Mutating a minibinder against cysteine dioxygenase

Cysteine dioxygenase is an iron enzyme that oxidizes cysteine. The site considered here centres on an exposed strand, with charged residues nearby.

Target sequence: MPARSLTPAPAPAPNPSALLAFADQAAADPALIARLPLDPVDRTWLRIGGPGAAEAWLIGWPPGTGTGWHDHGGAVGAFLVVRGTLHEFTPPHPDVRPGRHVDVPFTPGTETQVRLPSGSARSFPHDHIHDVRNTSRTGHAVSLHVYSPALSLMRRYEQTGGRLVFHSAEGTGDWDHEPEPPYRA

Starting binder: MEIEFIYDDPVFRIFPDEFEGVEAIFIEFEKVRRTADGEKRERKLVVVVANPKNLVEIFLKYAKRVYR

In silico complex, binder last:
């Protein structure tokens, strides 16, 4: 048993194509997509299994919701937009230095933004920090996220004073009954 | 200092410890459920708080999720 679920497991170097292929296959199943309840205010999620040691999540995004700045610990990941449009924001440079996750220089307005309409997909390496948002004022988005290995640690950051500053972290060994999405709505 | 409350469902611990080279405050939440075979852990969540001034806010946020 992992004694400290907040220590990321050493991540294998998974093939991002395998994660994306799983996402495409799962997203093509309308019965699976229909199992996700959508809420008018709060994000919703449904955990589904993934290939090998991977873990997948179907996530519903009410208008105006987002993840906030976060990473996935040692997991690599991918996500596919099934319905609607999401925007992914990333810092102007990708990595945190030695000591990992103390804080990261980040001038507001220098972040990269990528618009991801339905059918779009992204993959990302270990320690990738991003903020994902549904900027629509009227419609839900739905996306499918795959992490390898299964998500065991998320670090959350607050943008302040020209930096992303470590704010909190969450991890669990026993998410099976009601897992949390990668960040707080 | 470590604070532990042992009740059937709402069990949590708060203690200082190091997280990735930084001193922080850990909150361990645990919810258990009684069954015919004994107690089973229904939920466990560990949260790390970087700044003590945010402790109460973060505790209440996650306690609501675990013990709902």
């Amino acid at each position: 048993m992992p004694a400290r679920s907040l220590t990321p497991a050493p991540a294998p170097a998974p093939n991002p194509s395998a994660l994306l292929a799983f996402a495409d296959q799962a997203a093509a199943d309308p019965a699976l997509i229909a199992r996700l309840p959508l809420d008018p205010v709060d994000r919703t999620w449904l955990r589904i299994g993934g290939p090998g040691a991977a873990e997948a999540w179907l996530i519903g995004w009410p208008p105006g919701t987002g993840t906030g700045w976060h990473d996935h610990g040692g997991a690599v990941g991918a996500f596919l937009v099934v319905r609607g449009t999401l925007h992914e924001f990333t810092p102007p440079h990708p990595d945190v230095r030695p000591g990992r996750h103390v804080d990261v220089p980040f001038t507001p307005g220098t972040e990269t933004q990528v618009r991801l309409p339905s059918g779009s997909a992204r993959s990302f390496p270990h320690d990738h920090i991003h903020d994902v948002r549904n900027t629509s004022r009227t419609g839900h988005a739905v996306s499918l996220h795959v992490y390898s290995p299964a998500l065991s640690l998320m670090r959350r950051y607050e943008q302040t004073g020209g930096r992303l500053v470590f704010h909190s972290a969450e991890g669990t060994g026993d998410w099976d009954h009601e897992p949390e999405p990668p960040y707080r709505a | 200092m470590e604070i532990e409350f042992i009740y059937d469902d709402p069990v949590f611990r708060i203690f200082p410890d190091e997280f990735e080279g930084v001193e922080a405050i850990f909150i361990e939440f645990e919810k258990v459920r009684r069954t015919a075979d004994g107690e089973k852990r229904e939920r466990k969540l560990v949260v790390v708080v970087a700044n003590p001034k945010n402790l109460v806010e973060i505790f209440l946020k996650y306690a609501k999720r675990v013990y709902r």

Binding was judged from interfaces in predicted structures, so every structure and outcome here was computed, not measured.

The binder's third strand paired with the target's, its Val46, Val48 and Ala50 making backbone hydrogen bonds to target Gly171, Ala169 and His167. Its helix lay alongside. This design was the first lead, and each new design was made from the current lead and compared with it.

Mutating Arg43 to Glu, Lys44 to Gln and Ile58 to Leu was predicted to destabilize the complex greatly. The model could not place this binder reliably. Arg43 and Lys44 had lain near target Asp174, so losing positive charge may have hurt, as may reshaping Ile58 against target His167.

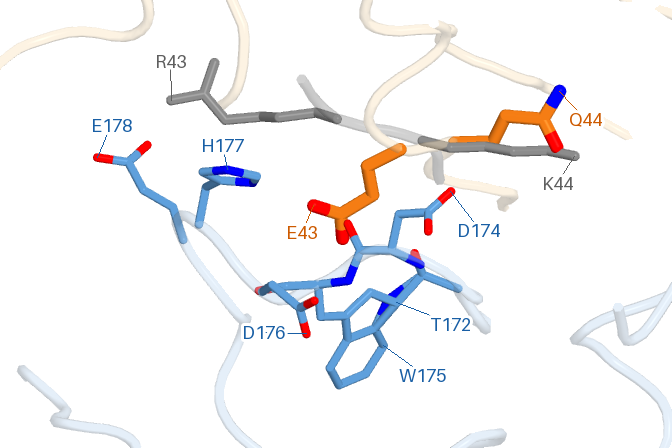
Arg43 to Glu and Lys44 to Gln near target Asp174 and Glu178, overlaid on the lead's pose, with old side chains gray, new ones orange and target residues blue. Only one of the repeated predictions is pictured each time, with dashes for its possible hydrogen bonds; only those that persist from model to model count as bonds in the text.

Glu28 to Asp, Val47 to Ala and Ala50 to Phe gave a large predicted loss, with no dependable pose. The shorter Asp may not have reached Glu28's salt bridge partner, target Arg4, and Phe may have crowded target Phe166 and His167, where Ala50 had nestled.

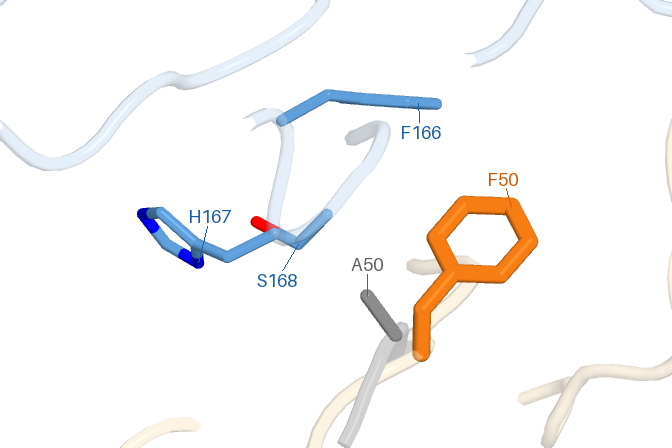
Ala50 to Phe beside target Phe166 and His167.

A design with Arg41 to Gly, Val47 to Ile and Lys61 to Arg came out far behind in the prediction. Its placement was uncertain. Gly could not keep Arg41's salt bridge to target Asp174, while Arg61 retained a positive charge that had sat awkwardly near target Arg156.

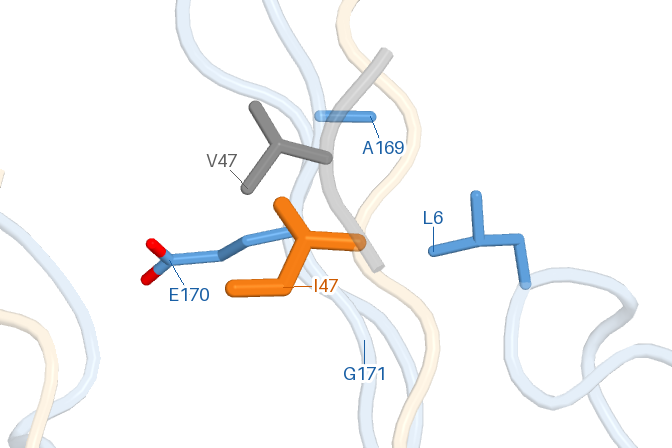
Val47 to Ile near target Ala169 and Glu170, superimposed on the lead's pose.

Val47 to Trp, Ile58 to Gln and Arg65 to Trp were together expected to reduce affinity sharply. No trustworthy complex emerged. The mutations removed the charge that paired Arg65 with target Glu180 and put a polar group where Ile58 had rested on target His167.

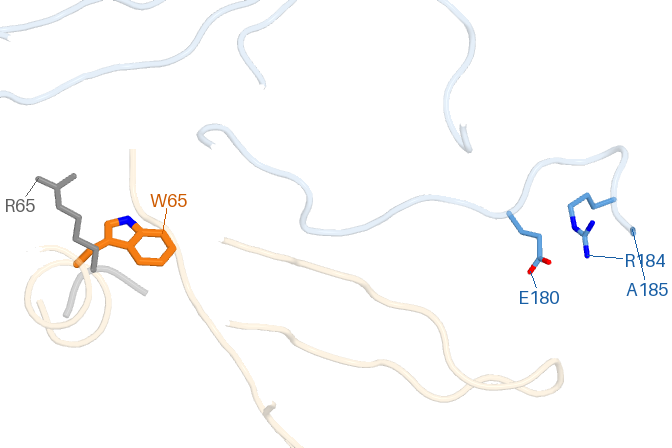
Arg65 to Trp near target Glu180 and Arg184.

With Phe19 to Val, Glu42 to Trp and Ala50 to Met, the binder was predicted to bind much more weakly. Its position was unresolved. Phe19 had covered target Leu6, Phe166 and Ala169, a hydrophobic patch that Val was probably too small to span.

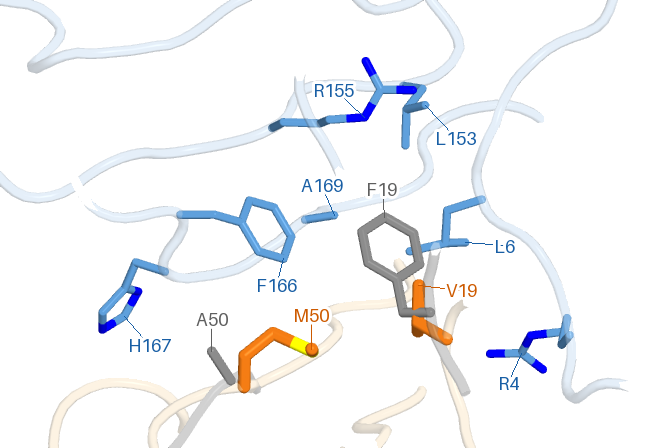
Phe19 to Val and Ala50 to Met around target Leu6, Phe166 and Ala169.

Arg41 to Tyr, Val46 to Leu and Val47 to Ser brought a predicted loss. Ser47 gained a hydrogen bond to the target's Ala169 backbone, but Tyr41 lost the Asp174 salt bridge. Leu46 kept its backbone bond while trading target Leu6 for Gly173. The binder shifted, drawing Phe19 off target Leu6 and Val48 off the Ala169 side chain, so the new bond apparently did not repay the lost contacts.

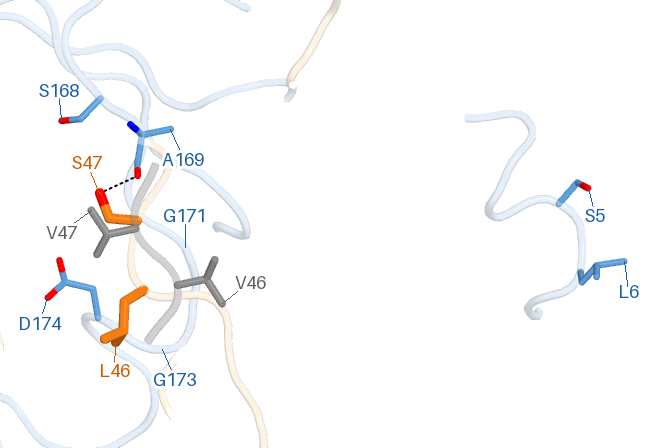
Val46 to Leu and Val47 to Ser near target Leu6, Ala169 and Gly171.

The combination of Arg43 to Lys, Ala50 to Leu and Tyr62 to Val fell far behind in the prediction, without a credible docking. Val lacked the hydroxyl and ring with which Tyr62 had engaged target Glu170, and Leu added bulk at position 50.

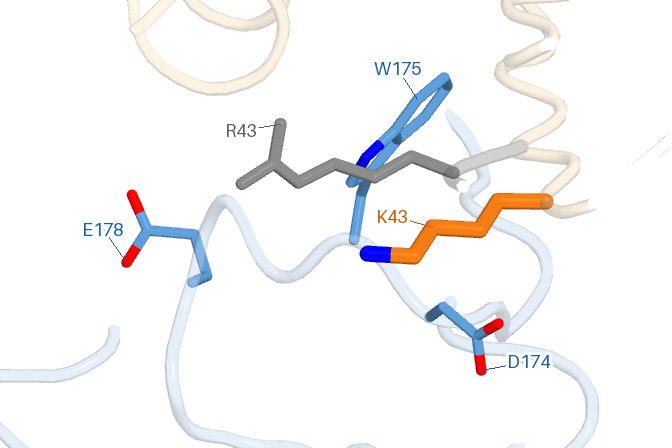
Arg43 to Lys near target Asp174, Trp175 and Glu178.

Arg41 to Leu, Val46 to Pro and Ala50 to Pro were predicted to destabilize the complex severely. No pose was convincing. Proline has no backbone NH to donate and fits strands poorly, so it plausibly disrupted pairing with target Gly171 and His167.

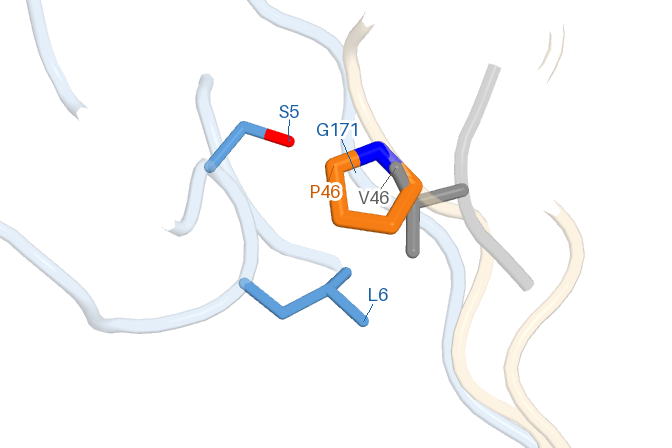
Val46 to Pro near target Leu6 and Gly171, laid onto the lead's pose.

Changing Phe26 to Asp, Leu45 to Phe and Arg65 to Lys produced a large predicted loss and an uncertain placement. Phe26 and Leu45 had only grazed the target, and Lys kept the charge facing target Glu180, so the contacts offered little explanation.

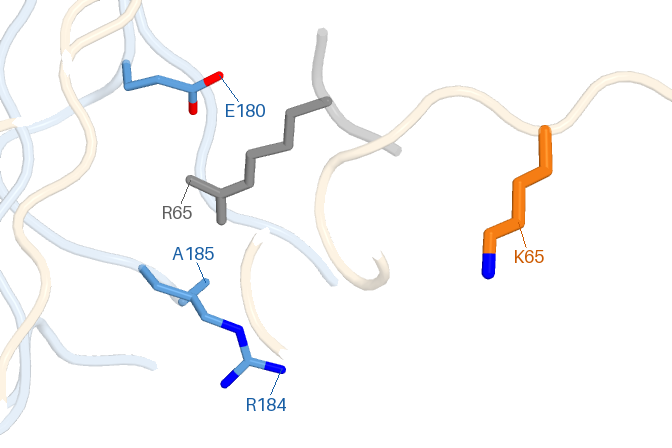
Arg65 to Lys near target Glu180, overlaid on the lead's pose.

Arg41 to Val, Lys44 to Arg and Ala50 to Ser were expected to reduce affinity greatly. The model found no reliable arrangement. Val gave up the salt bridge to target Asp174, and Ser, though small, brought a polar hydroxyl toward target Phe166.

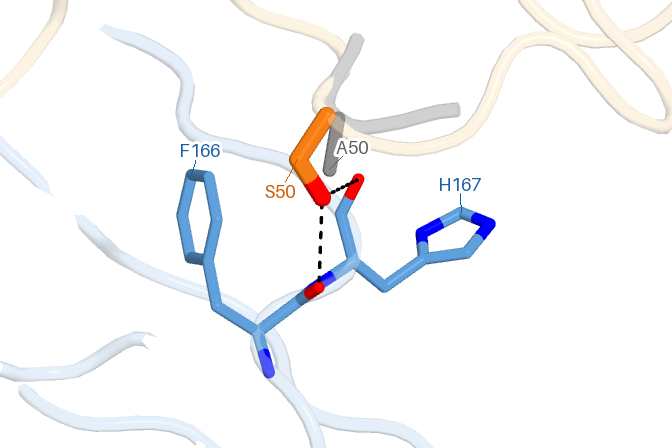
Ala50 to Ser beside target Phe166 and His167.

Glu42 to Tyr, Lys44 to Arg and Val46 to Ile were predicted to stabilize the complex, and this design became the current lead. Where Lys44 had only brushed the target, Arg44 made a backbone hydrogen bond with target Gly173, extending the strand pairing. Ile46 preserved Val's contacts with target Leu6 and Gly171. Tyr42 made little contact but removed a negative charge near target Asp174. No mutation could be credited alone.

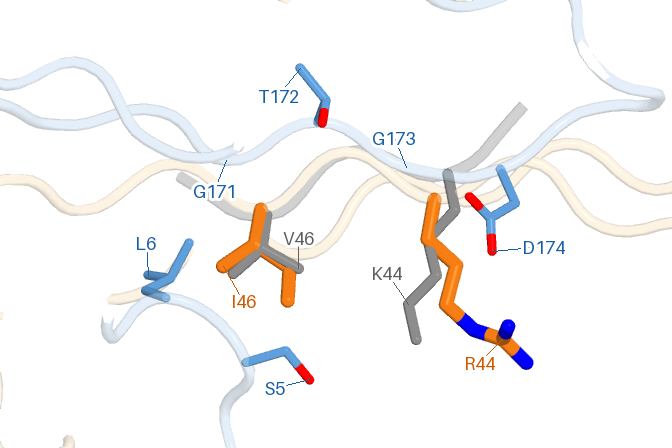
Val46 to Ile and Lys44 to Arg near target Leu6, Gly171 and Gly173.

Phe15 to Met, Arg33 to Gln and Ala50 to Gly came out far behind in the prediction, with the pose in doubt. Phe15 had leaned on target Arg4, and Gly removed the methyl group that met target Phe166 and His167. Both smaller and larger replacements for Ala50 had now lost, suggesting a close fit, although other mutations always accompanied them.

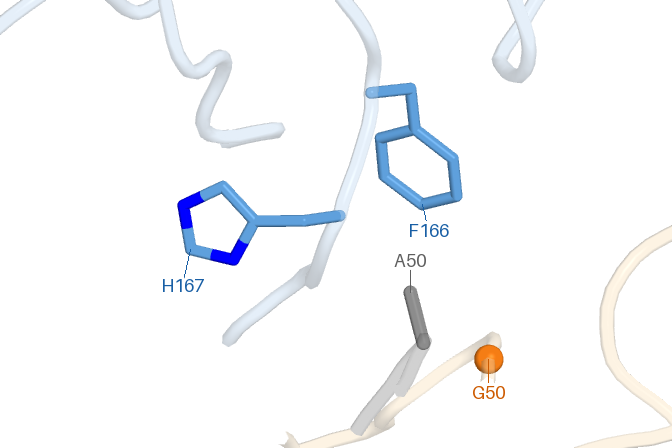
Ala50 to Gly beside target Phe166 and His167.

A binder carrying Lys31 to Met, Arg44 to Val and Arg65 to Leu was predicted to bind far more weakly. It could not be docked with confidence. In the current lead, Lys31 lay against target Trp175 and Arg65 paired with target Glu170. Stripping positive charges beside an acidic surface was a plausible cause.

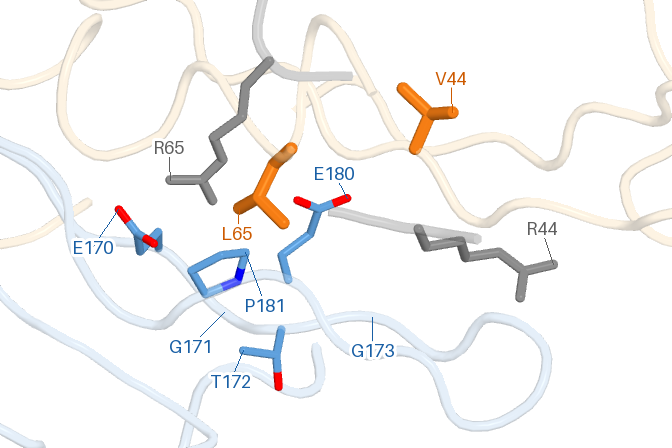
Arg65 to Leu and Arg44 to Val near target Glu170 and Gly173, superimposed on the lead's pose.

Phe19 to Trp, Glu20 to Ile and Arg43 to Tyr led to a large predicted loss. The binder's location was again unclear. The mutations removed the charges linking Glu20 to target Arg155 and Arg43 to target Glu180, and Trp may have fitted the hydrophobic patch less well than Phe.

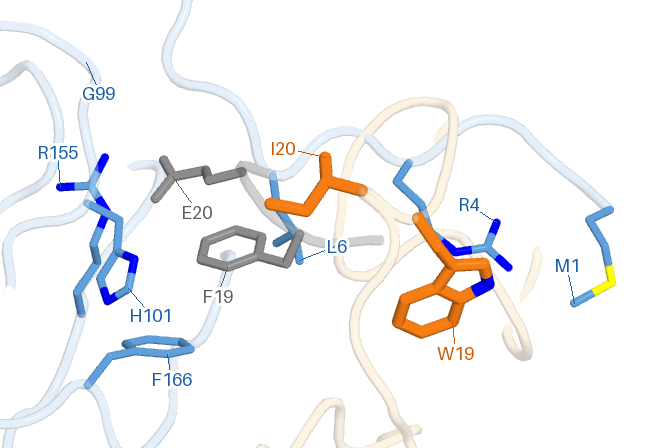
Glu20 to Ile and Phe19 to Trp near target Arg155 and Phe166, laid onto the lead's pose.

Val22 to Glu, Glu30 to Phe and Ile46 to Val gave a predicted gain, and all were carried forward. Val22 had made no lasting contact, whereas Glu22 lay against target Arg100, whose positive charge probably suited it. Phe30 stayed off the interface. As the binder shifted, the restored Val46 kept its backbone bond to target Gly171 but left Leu6, and Arg43 left target Trp175.

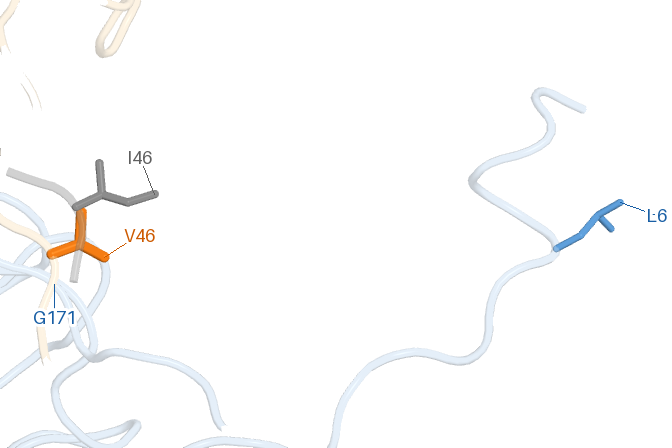
Ile46 to Val near target Leu6 and Gly171.

Glu20 to Arg, Arg44 to Lys and Tyr62 to Asp were predicted to destabilize the complex greatly. No dependable pose remained. Arg20 would face target Arg155 and Asp62 would face target Glu170, probably turning favorable contacts into repulsion.

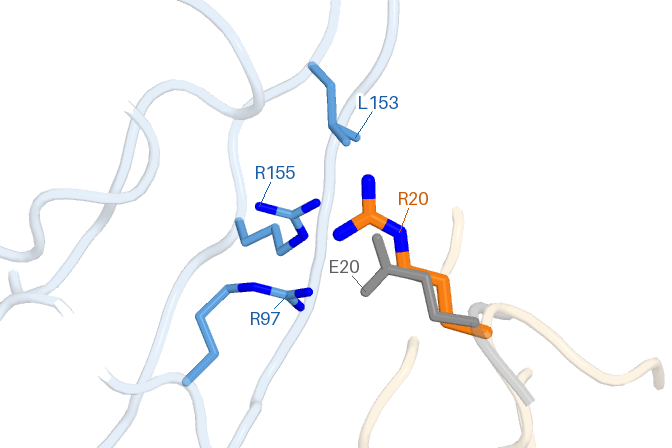
Glu20 to Arg near target Arg155, overlaid on the lead's pose.

Asn51 to Asp, Asn54 to His and Val66 to Phe were expected to enhance affinity, making this design the current lead. Asn54 had only skimmed target His167, but the His54 ring settled against it. Neither Asp51 nor Phe66 held a contact. The pose shifted, and Glu20 gained a hydrogen bond to the target's His101 backbone and packing against Arg155. These additions may together explain the gain.

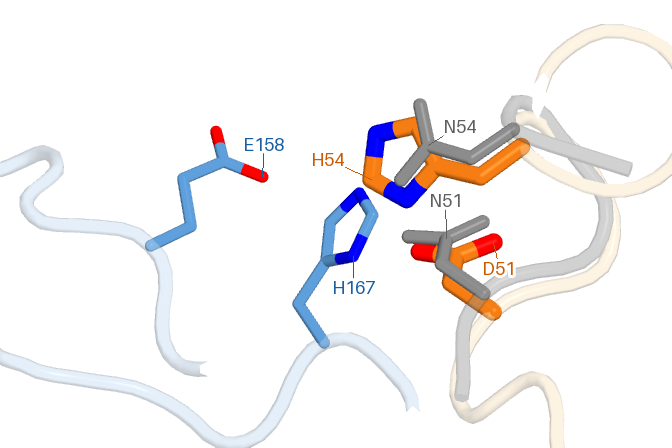
Asn54 to His and Asn51 to Asp near target Glu158 and His167.

Val46 to Leu, Lys61 to Glu and Arg65 to Asn came out behind in the prediction. Glu61 turned a like-charge encounter with target Arg156 into a salt bridge, and Leu46 kept its backbone bond. However, the binder moved and Asn65 lost Arg65's salt bridge to target Glu170, which may have outweighed the improved charge match.

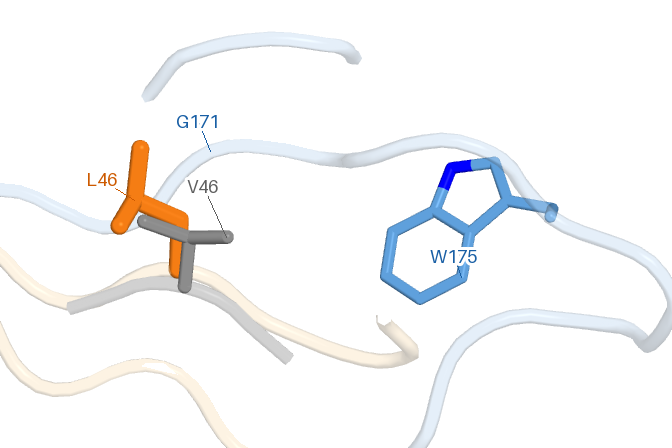
Val46 to Leu near target Gly171 and Trp175.

The best design overall was the lead that introduced Asp51, His54 and Phe66, retaining Glu22, Phe30, Tyr42 and Arg44. It had a confidently modelled interface and was predicted to bind much more tightly than the start.

Final binder: MEIEFIYDDPVFRIFPDEFEGEEAIFIEFFKVRRTADGEKRYRRLVVVVADPKHLVEIFLKYAKRFYR

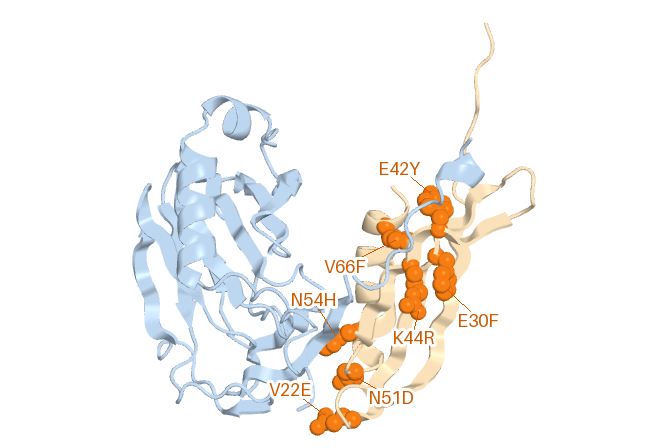
The final complex, with the target pale blue, the binder pale orange and side chains that differ from the start as orange spheres.

The predictions favored a binder strand pairing through positions 46, 48 and 50 with target Gly171, Ala169 and His167. That meant Val or Ile at 46, branched residues well suited to strands, and small, nonpolar Ala at 50. Binder Phe19 and Val48 covered target Phe166 and Ala169, while the His54 ring and hydrophobic Ile58 met target His167.

Around this core, the predictions favored acidic Glu20 and Glu22 facing target Arg155, Arg100 and His101, the long Arg44 against target Trp175, and Tyr62 and Arg65 engaging target Glu170. They disfavored designs with proline in the pairing region, Leu at 46, any tested replacement of Phe19, Ala50 or Arg65, or reversed charge at 20. Because mutations always came in groups, these preferences remained inferences about individual positions.